The binder covered a patch of a STAS domain-containing protein from Winogradskyella, formed by helices, some adjoining strand and a short loop. Aromatic and aliphatic side chains made up most of this surface, with an aspartate in the loop.

Target sequence: MAITIEENNGIYEVQGPLTVNTAKNFQSHCELIMNHDKQLTIDVQFLTDIDEDGIKAIHALYTNAIYKDCAFFIEGNRSKKLYEAFPFTVAAA

The starting binder was a nanobody of 121 residues: QVQLVESGGGLVQAGDSLRLSCAASGLTGTILEMGWFRQAPGREREFVASIAINGRTFYGTDSVKGRFAISRDNAKNTMYLQMNSLKPEDTAVYYCAANVISPDDLYYTYWGQGTQVTVSS

Computed backbone of the complex, before any changes:
Amino acid sequence: MAITIEENNGIYEVQGPLTVNTAKNFQSHCELIMNHDKQLTIDVQFLTDIDEDGIKAIHALYTNAIYKDCAFFIEGNRSKKLYEAFPFTVAAA
Amino acid sequence: QVQLVESGGGLVQAGDSLRLSCAASGLTGTILEMGWFRQAPGREREFVASIAINGRTFYGTDSVKGRFAISRDNAKNTMYLQMNSLKPEDTAVYYCAANVISPDDLYYTYWGQGTQVTVSS
């Protein structure tokens, strides 16, 4: 199963599984966006699965955003697992 | 083990100010971000404000952004929330939280026990 990232009105919709097989590609793609735009907003409502490798990829993006002075926001309904790991990175309505 | 201790809560009148403090102890990693959440009875916990190690700040709503100011003293591992022009709607238990990364790249979130803020009309 592949993961897809599609931009829609400045928000990057993430679809599919974010797991050991997809996490590296997801992270690399998001880092390119953040480096170029100095900002990244992802919508996670269409994630079909997330495991510890997926969480680790999001941790890396979050950490890189802080050190590179980029904005990183997560939108969409979060699983309990994702919310517990990332309480702060929430886009304001 | 990391412990977060909130202080500075209390009972005030609408229009008053309060300053909350959150002190971290037992730190064995780097605090990447610290922040405040609040929870009123019967409601879900909501994000109030946070400050990252690079000094960048985030605020939960426009109403909070104009009235609250977050700051951080990295030398003391302490975070402050200055709350001005308080409204009855700000009444809640305020919780401190911190995201910590260990030298081994393990990621932890810690929460304080909370401090009550009550704003009378």

Residues are numbered sequentially along each chain, without an antibody scheme. All structures and changes in binding described here were predicted, and none was measured.

In the starting model, the target's Phe88 lay among binder residues Glu33, Phe37, Ser50, Ala97 and Asn99, while the neighbouring Pro87 met the binder's Phe37, Thr109 and Trp111. CDR1 and CDR3 covered the target helix bearing Tyr62, and CDR2 reached the loop around the target's Asp69. Each candidate was made by mutating the best binder so far, the baseline, and was compared with it.

The first candidate combined S50W in CDR2 with I101L in CDR3. Ser50 had rested against the target's Phe88, and Ile101 had grazed its Thr63. The pair ranked far lower than the baseline, and no reliable complex emerged. Tryptophan may have overfilled the space beside Phe88, although the two mutations were not separated.

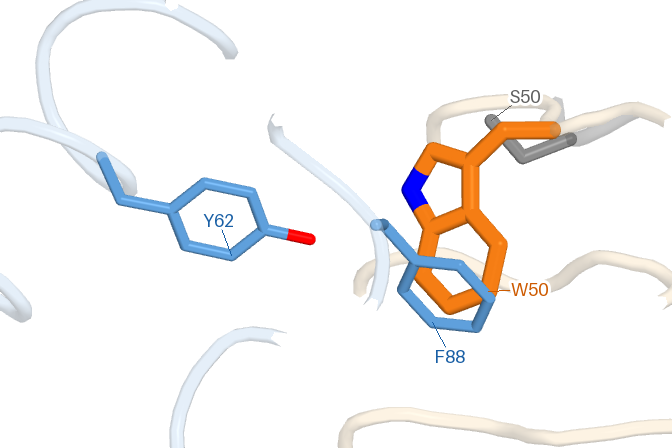
S50W laid onto the earlier pose near target Tyr62 and Phe88, with the old side chain gray, the new one orange and target residues blue. Dashes in these pictures mark polar contacts in a single prediction; the text follows the consensus of the predictions, so the two can differ.

Next came N54E, at a CDR2 asparagine that was hydrogen-bonded to the backbone of the target's Ile66. Predicted affinity decreased sharply, and the binder could not be placed with confidence. Glutamate cannot donate a hydrogen bond as an amide does, and its charge may have been repelled by the target's Asp69.

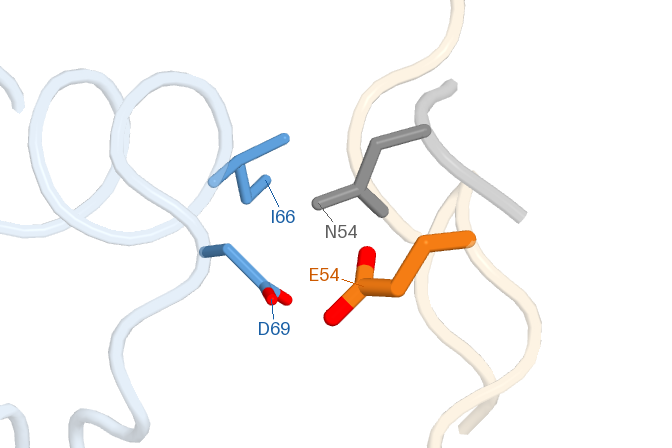
N54E with target Ile66 and Asp69.

Y107P replaced a CDR3 tyrosine that lay against the target's His59 and Tyr62. The predicted effect was positive, and this candidate became the baseline. Proline made no persistent contact with the target in that model, so the contacts did not explain the gain. Its compact ring may have favored a useful loop shape by restricting the backbone.

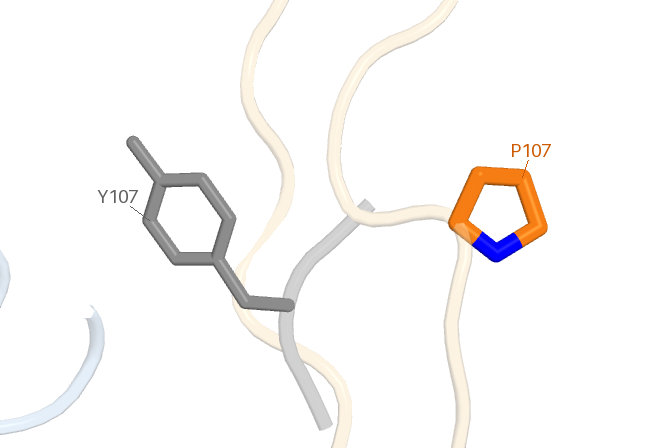
Y107P, with the old binder laid onto the new pose and no target residue near enough to draw.

In CDR1, E33Y changed the glutamate that hydrogen-bonded to the target's Tyr62 and leaned on its Phe88. This candidate ranked far lower and gave no dependable binding geometry. A bulky ring probably could not reproduce the carboxylate's bond while fitting between the two target aromatics.

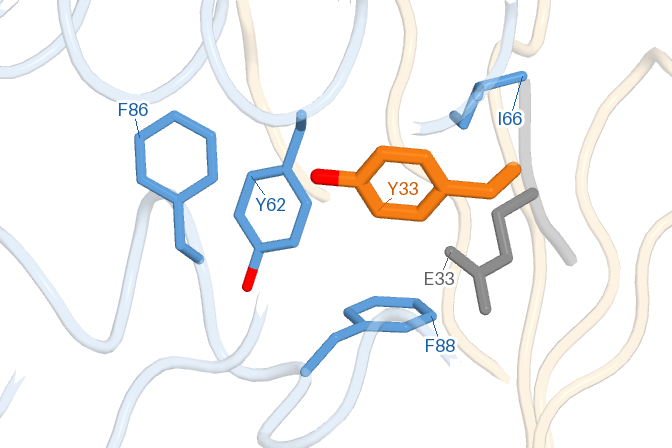
E33Y with target Tyr62, Ile66, Phe86 and Phe88.

E33L was then paired with G35R, exchanging the same glutamate along with a CDR1 glycine that only brushed the target's Phe88. The predicted effect was strongly negative, with the binder's placement uncertain. Leucine cannot hydrogen-bond to the target's Tyr62, and arginine would bring bulk and charge to a hydrophobic spot, so either could have been responsible.

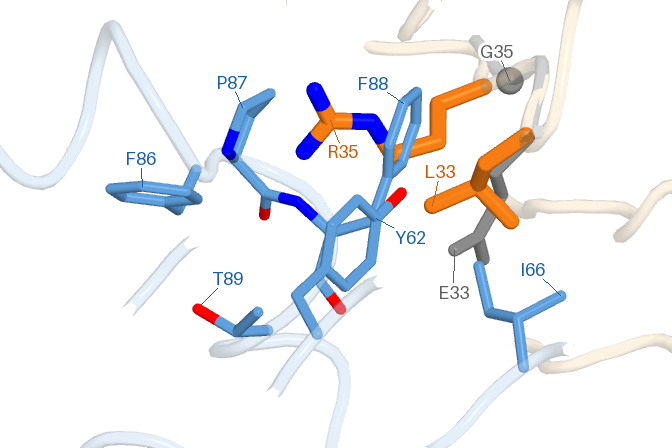
E33L and G35R laid onto the earlier pose, with target residues including Tyr62, Pro87 and Phe88.

Another candidate joined E33R to R56K. Glu33 still bridged the target's Tyr62 and Phe88, while Arg56 in CDR2 formed a salt bridge with the target's Asp69. There was a large decrease in predicted affinity, and no convincing complex formed. Since lysine preserves a positive charge, the charge reversal at position 33 was the likelier cause. All three candidates lacking Glu33 had fared badly.

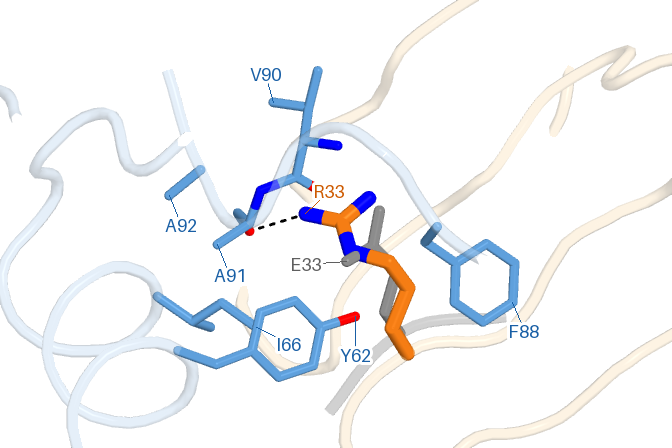
E33R with target residues including Tyr62, Ile66 and Phe88.

A52R altered a CDR2 alanine that just reached the target's Ile66. Predicted affinity increased, and the mutation joined Y107P in the baseline. Arginine lay along Ile66 and hydrogen-bonded to the backbone of the target's Cys70, using both its aliphatic stem and its polar tip. This apparently outweighed the loss of binder Leu32's contact with target Tyr62 and of binder Asn54's bond to the Ile66 backbone.

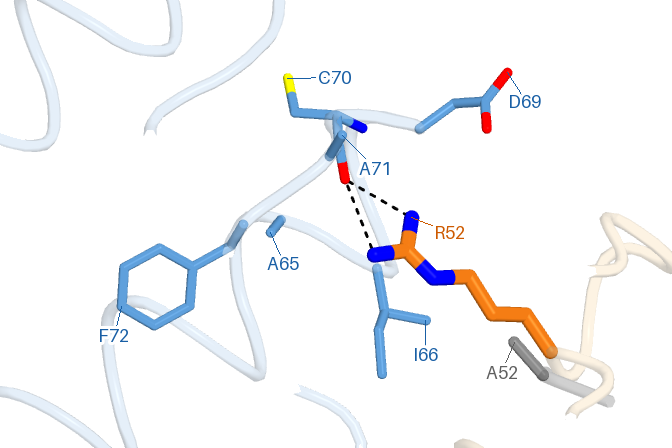
A52R with target residues including Ile66, Asp69 and Cys70.

Two CDR3 mutations followed, N99V and T109V. Asn99 sat against the target's Tyr62 and Phe88, while Thr109 touched the target's Pro87 and hydrogen-bonded to the backbone of its Ala85. The candidate ranked higher, and both mutations were kept. The valines preserved the packing without that hydrogen bond, and the binder's framework Phe47 came to rest on Phe88. Nonpolar side chains plausibly suited this hydrophobic patch, though neither valine could be credited alone.

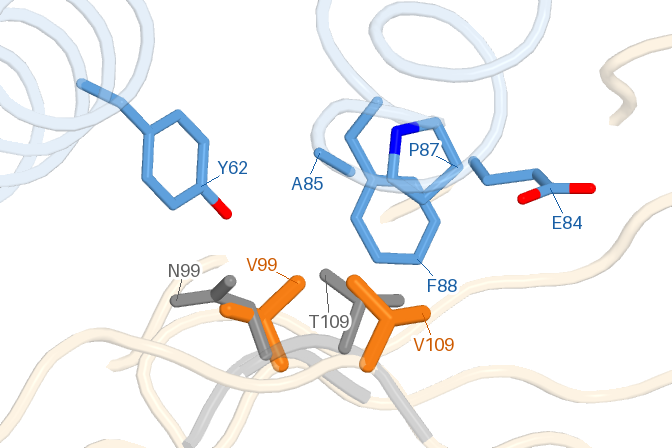
N99V and T109V with target residues including Tyr62, Ala85, Pro87 and Phe88.

R56L and P107I were tried together. Arg56 held the target's Asp69 by a salt bridge and a backbone hydrogen bond, and Pro107 by now rested on the target's His59. The predicted effect was negative. Leu56 had no lasting target contact, whereas Ile107 still met His59. The binder's Leu32 and Phe37 gained contacts with target Tyr62 and Ala91, respectively, but these seemingly did not make up for losing the charge pair, the proline's rigidity or both.

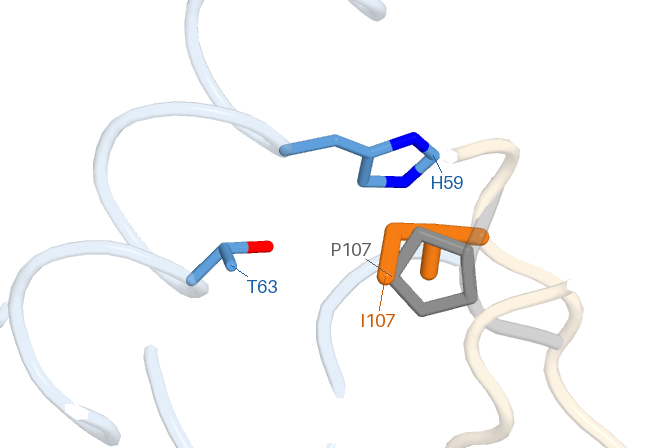
P107I with target His59 and Thr63.

The next candidate carried G35L and L106I. Gly35 lay at the edge of the target's Phe88, and Leu106 in CDR3 pressed against its His59. Predicted affinity decreased greatly. Leu35 found no stable contact, Ile106 only skimmed His59, and the binder's Glu33, Phe47 and Ser50 all lost their packing against Phe88. That pattern suggested that bulk at position 35 had disrupted the pocket around the ring.

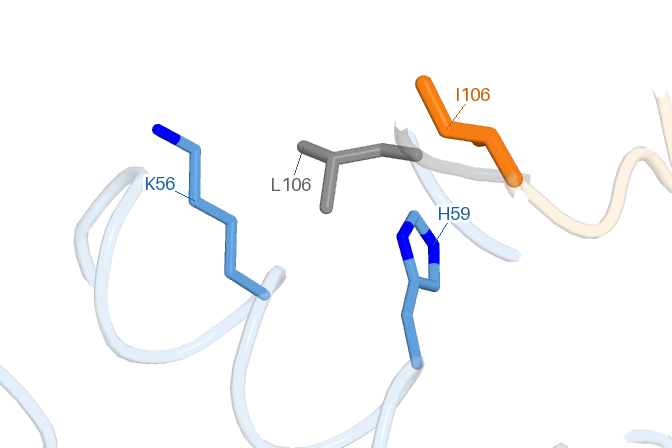
L106I with target Lys56 and His59.

Y59W enlarged a CDR2 tyrosine that lightly touched Ala92 and Ala93 at the end of the target chain. The ranking was essentially unchanged, so the baseline kept its tyrosine. Tryptophan merely grazed Ala92, as might be expected of a peripheral position.

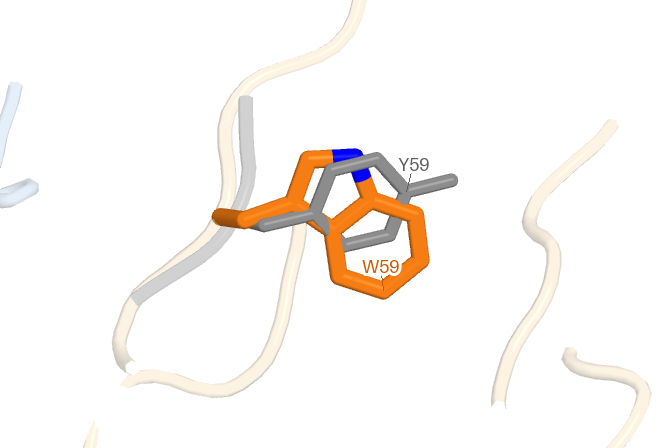
Y59W, with no target residue near enough to draw.

L106R put a charge in place of the leucine lying against the target's His59. The predicted effect was neutral, and the mutation was not retained. Arginine made only glancing contact with the target's Glu52 and His59, suggesting that the leucine's packing had contributed little.

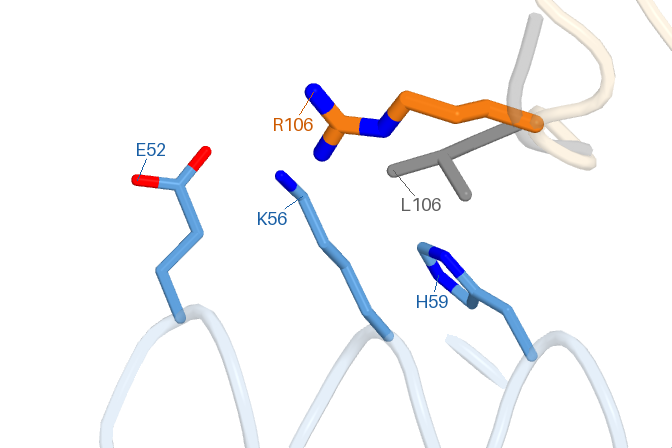
L106R with target Glu52, Lys56 and His59.

One residue along, P107R replaced the proline that also contacted the target's His59. This candidate ranked far lower, even though arginine kept that contact and added a hydrogen bond to the target's Thr63. The contacts therefore did not account for the result. Proline's advantage over both tyrosine and arginine pointed instead to small size or backbone restraint.

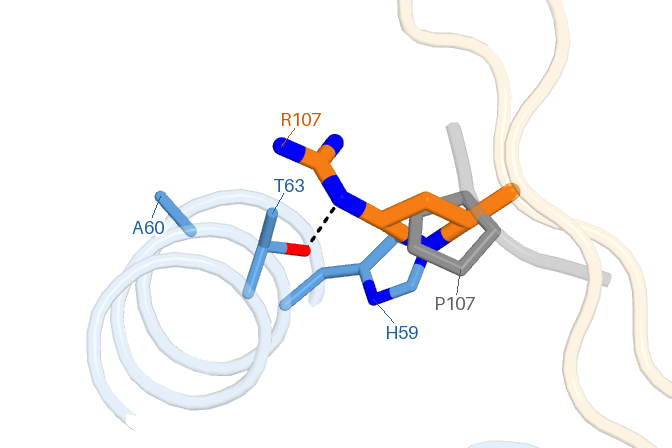
P107R with target His59, Ala60 and Thr63.

G35L was also combined with A97L in CDR3. Both original residues were small and made only faint contact with the target's Phe88. The effect on predicted binding was large and negative. Leu35 and Val109 of the binder now met Phe88, and Leu97 brushed the target's Pro87, but the binder's Glu33, Phe47 and Ser50 again lost the Phe88 ring. The added bulk probably displaced it from its pocket.

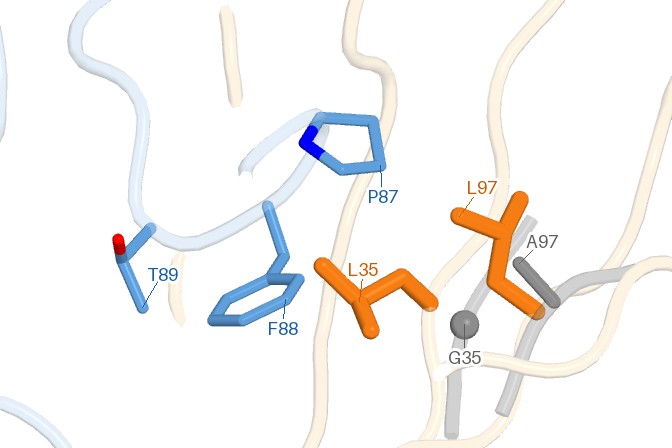
G35L and A97L with target Pro87, Phe88 and Thr89.

I101L and L106Q changed the isoleucine that skimmed the target's Thr63 and Tyr67 and the leucine beside its His59. Predicted affinity stayed about level, and the baseline stood. Leu101 grazed only Tyr67, while Gln106 hydrogen-bonded to His59. Both positions seemed tolerant, which made S50W the likelier source of the first candidate's loss.

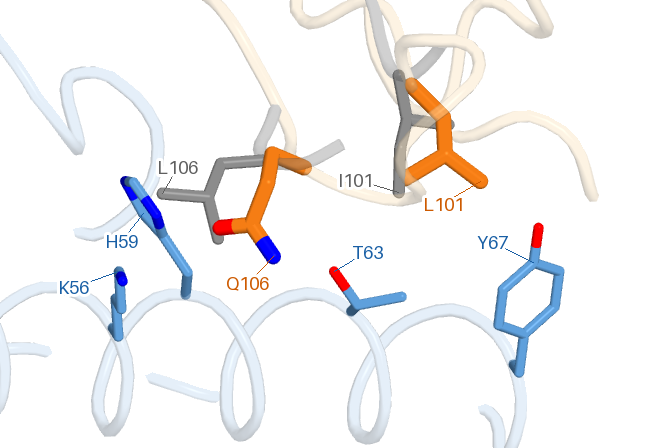
I101L and L106Q with target Lys56, His59, Thr63 and Tyr67.

F58Y was paired with L106I. Phe58 in CDR2 lay against the target's Phe73, and Leu106 against its His59. Predicted affinity increased, and both mutations entered the baseline. Tyr58 kept the contact with Phe73, while Ile106 scarcely reached His59. Elsewhere, binder Pro107 gained packing against target Tyr62, and binder Arg56 lost its bond to the backbone of target Asp69. These shifts neither clearly explained the gain nor assigned it to one mutation, but they did make L106I an unlikely cause of the earlier loss alongside G35L.

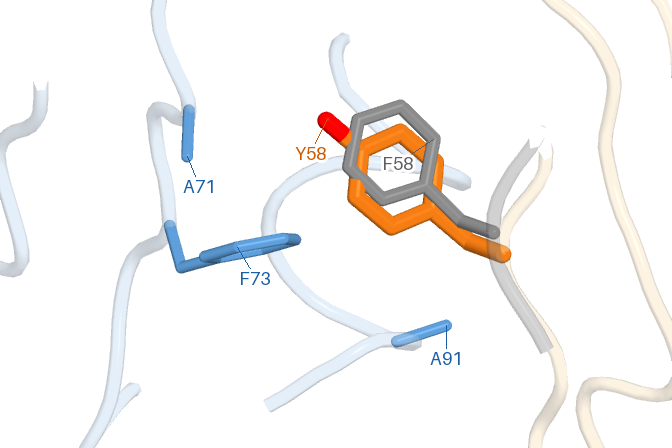
F58Y with target Ala71, Phe73 and Ala91.

That candidate was the best of the run. Carrying A52R, F58Y, N99V, L106I, Y107P and T109V, it ranked far higher than the starting nanobody, and its interface was predicted with confidence.

Final sequence: QVQLVESGGGLVQAGDSLRLSCAASGLTGTILEMGWFRQAPGREREFVASIRINGRTYYGTDSVKGRFAISRDNAKNTMYLQMNSLKPEDTAVYYCAAVVISPDDIPYVYWGQGTQVTVSS

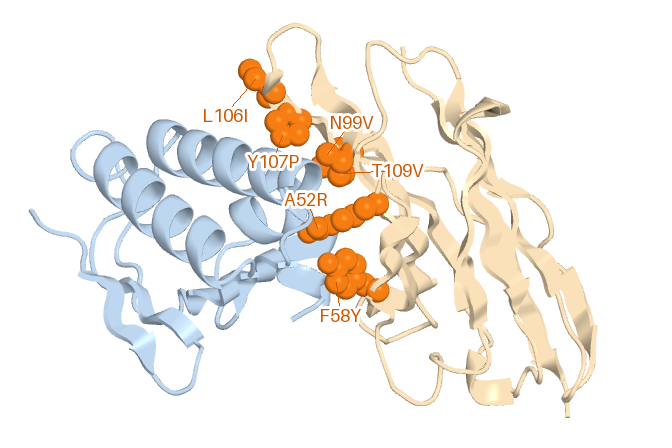
The whole final complex, with the target pale blue, the binder pale orange and the side chains that differ from the start as orange spheres.

Above all, the predictions favored a binder that enclosed the target's Pro87 and Phe88 while leaving them room. On the binder, that meant aromatic walls from Phe37, Phe47 and Trp111, compact nonpolar residues at 99 and 109, and small ones at 35, 50 and 97. Binder Glu33, bonded to the target's Tyr62 beside this pocket, was preferred in every comparison. In CDR2, the models favored arginine at 52 to reach the target's Ile66 and Cys70 backbone, asparagine at 54 and arginine at 56 facing its Asp69, and an aromatic residue at 58 against its Phe73. Proline was the best residue tried at binder position 107, while positions 59, 101 and 106 accepted the changes made there. The predictions argued against crowding the pocket for the target's Phe88, placing an acid near its Asp69, or giving up the binder's Glu33 or Pro107, even where the replacement offered a new hydrogen bond.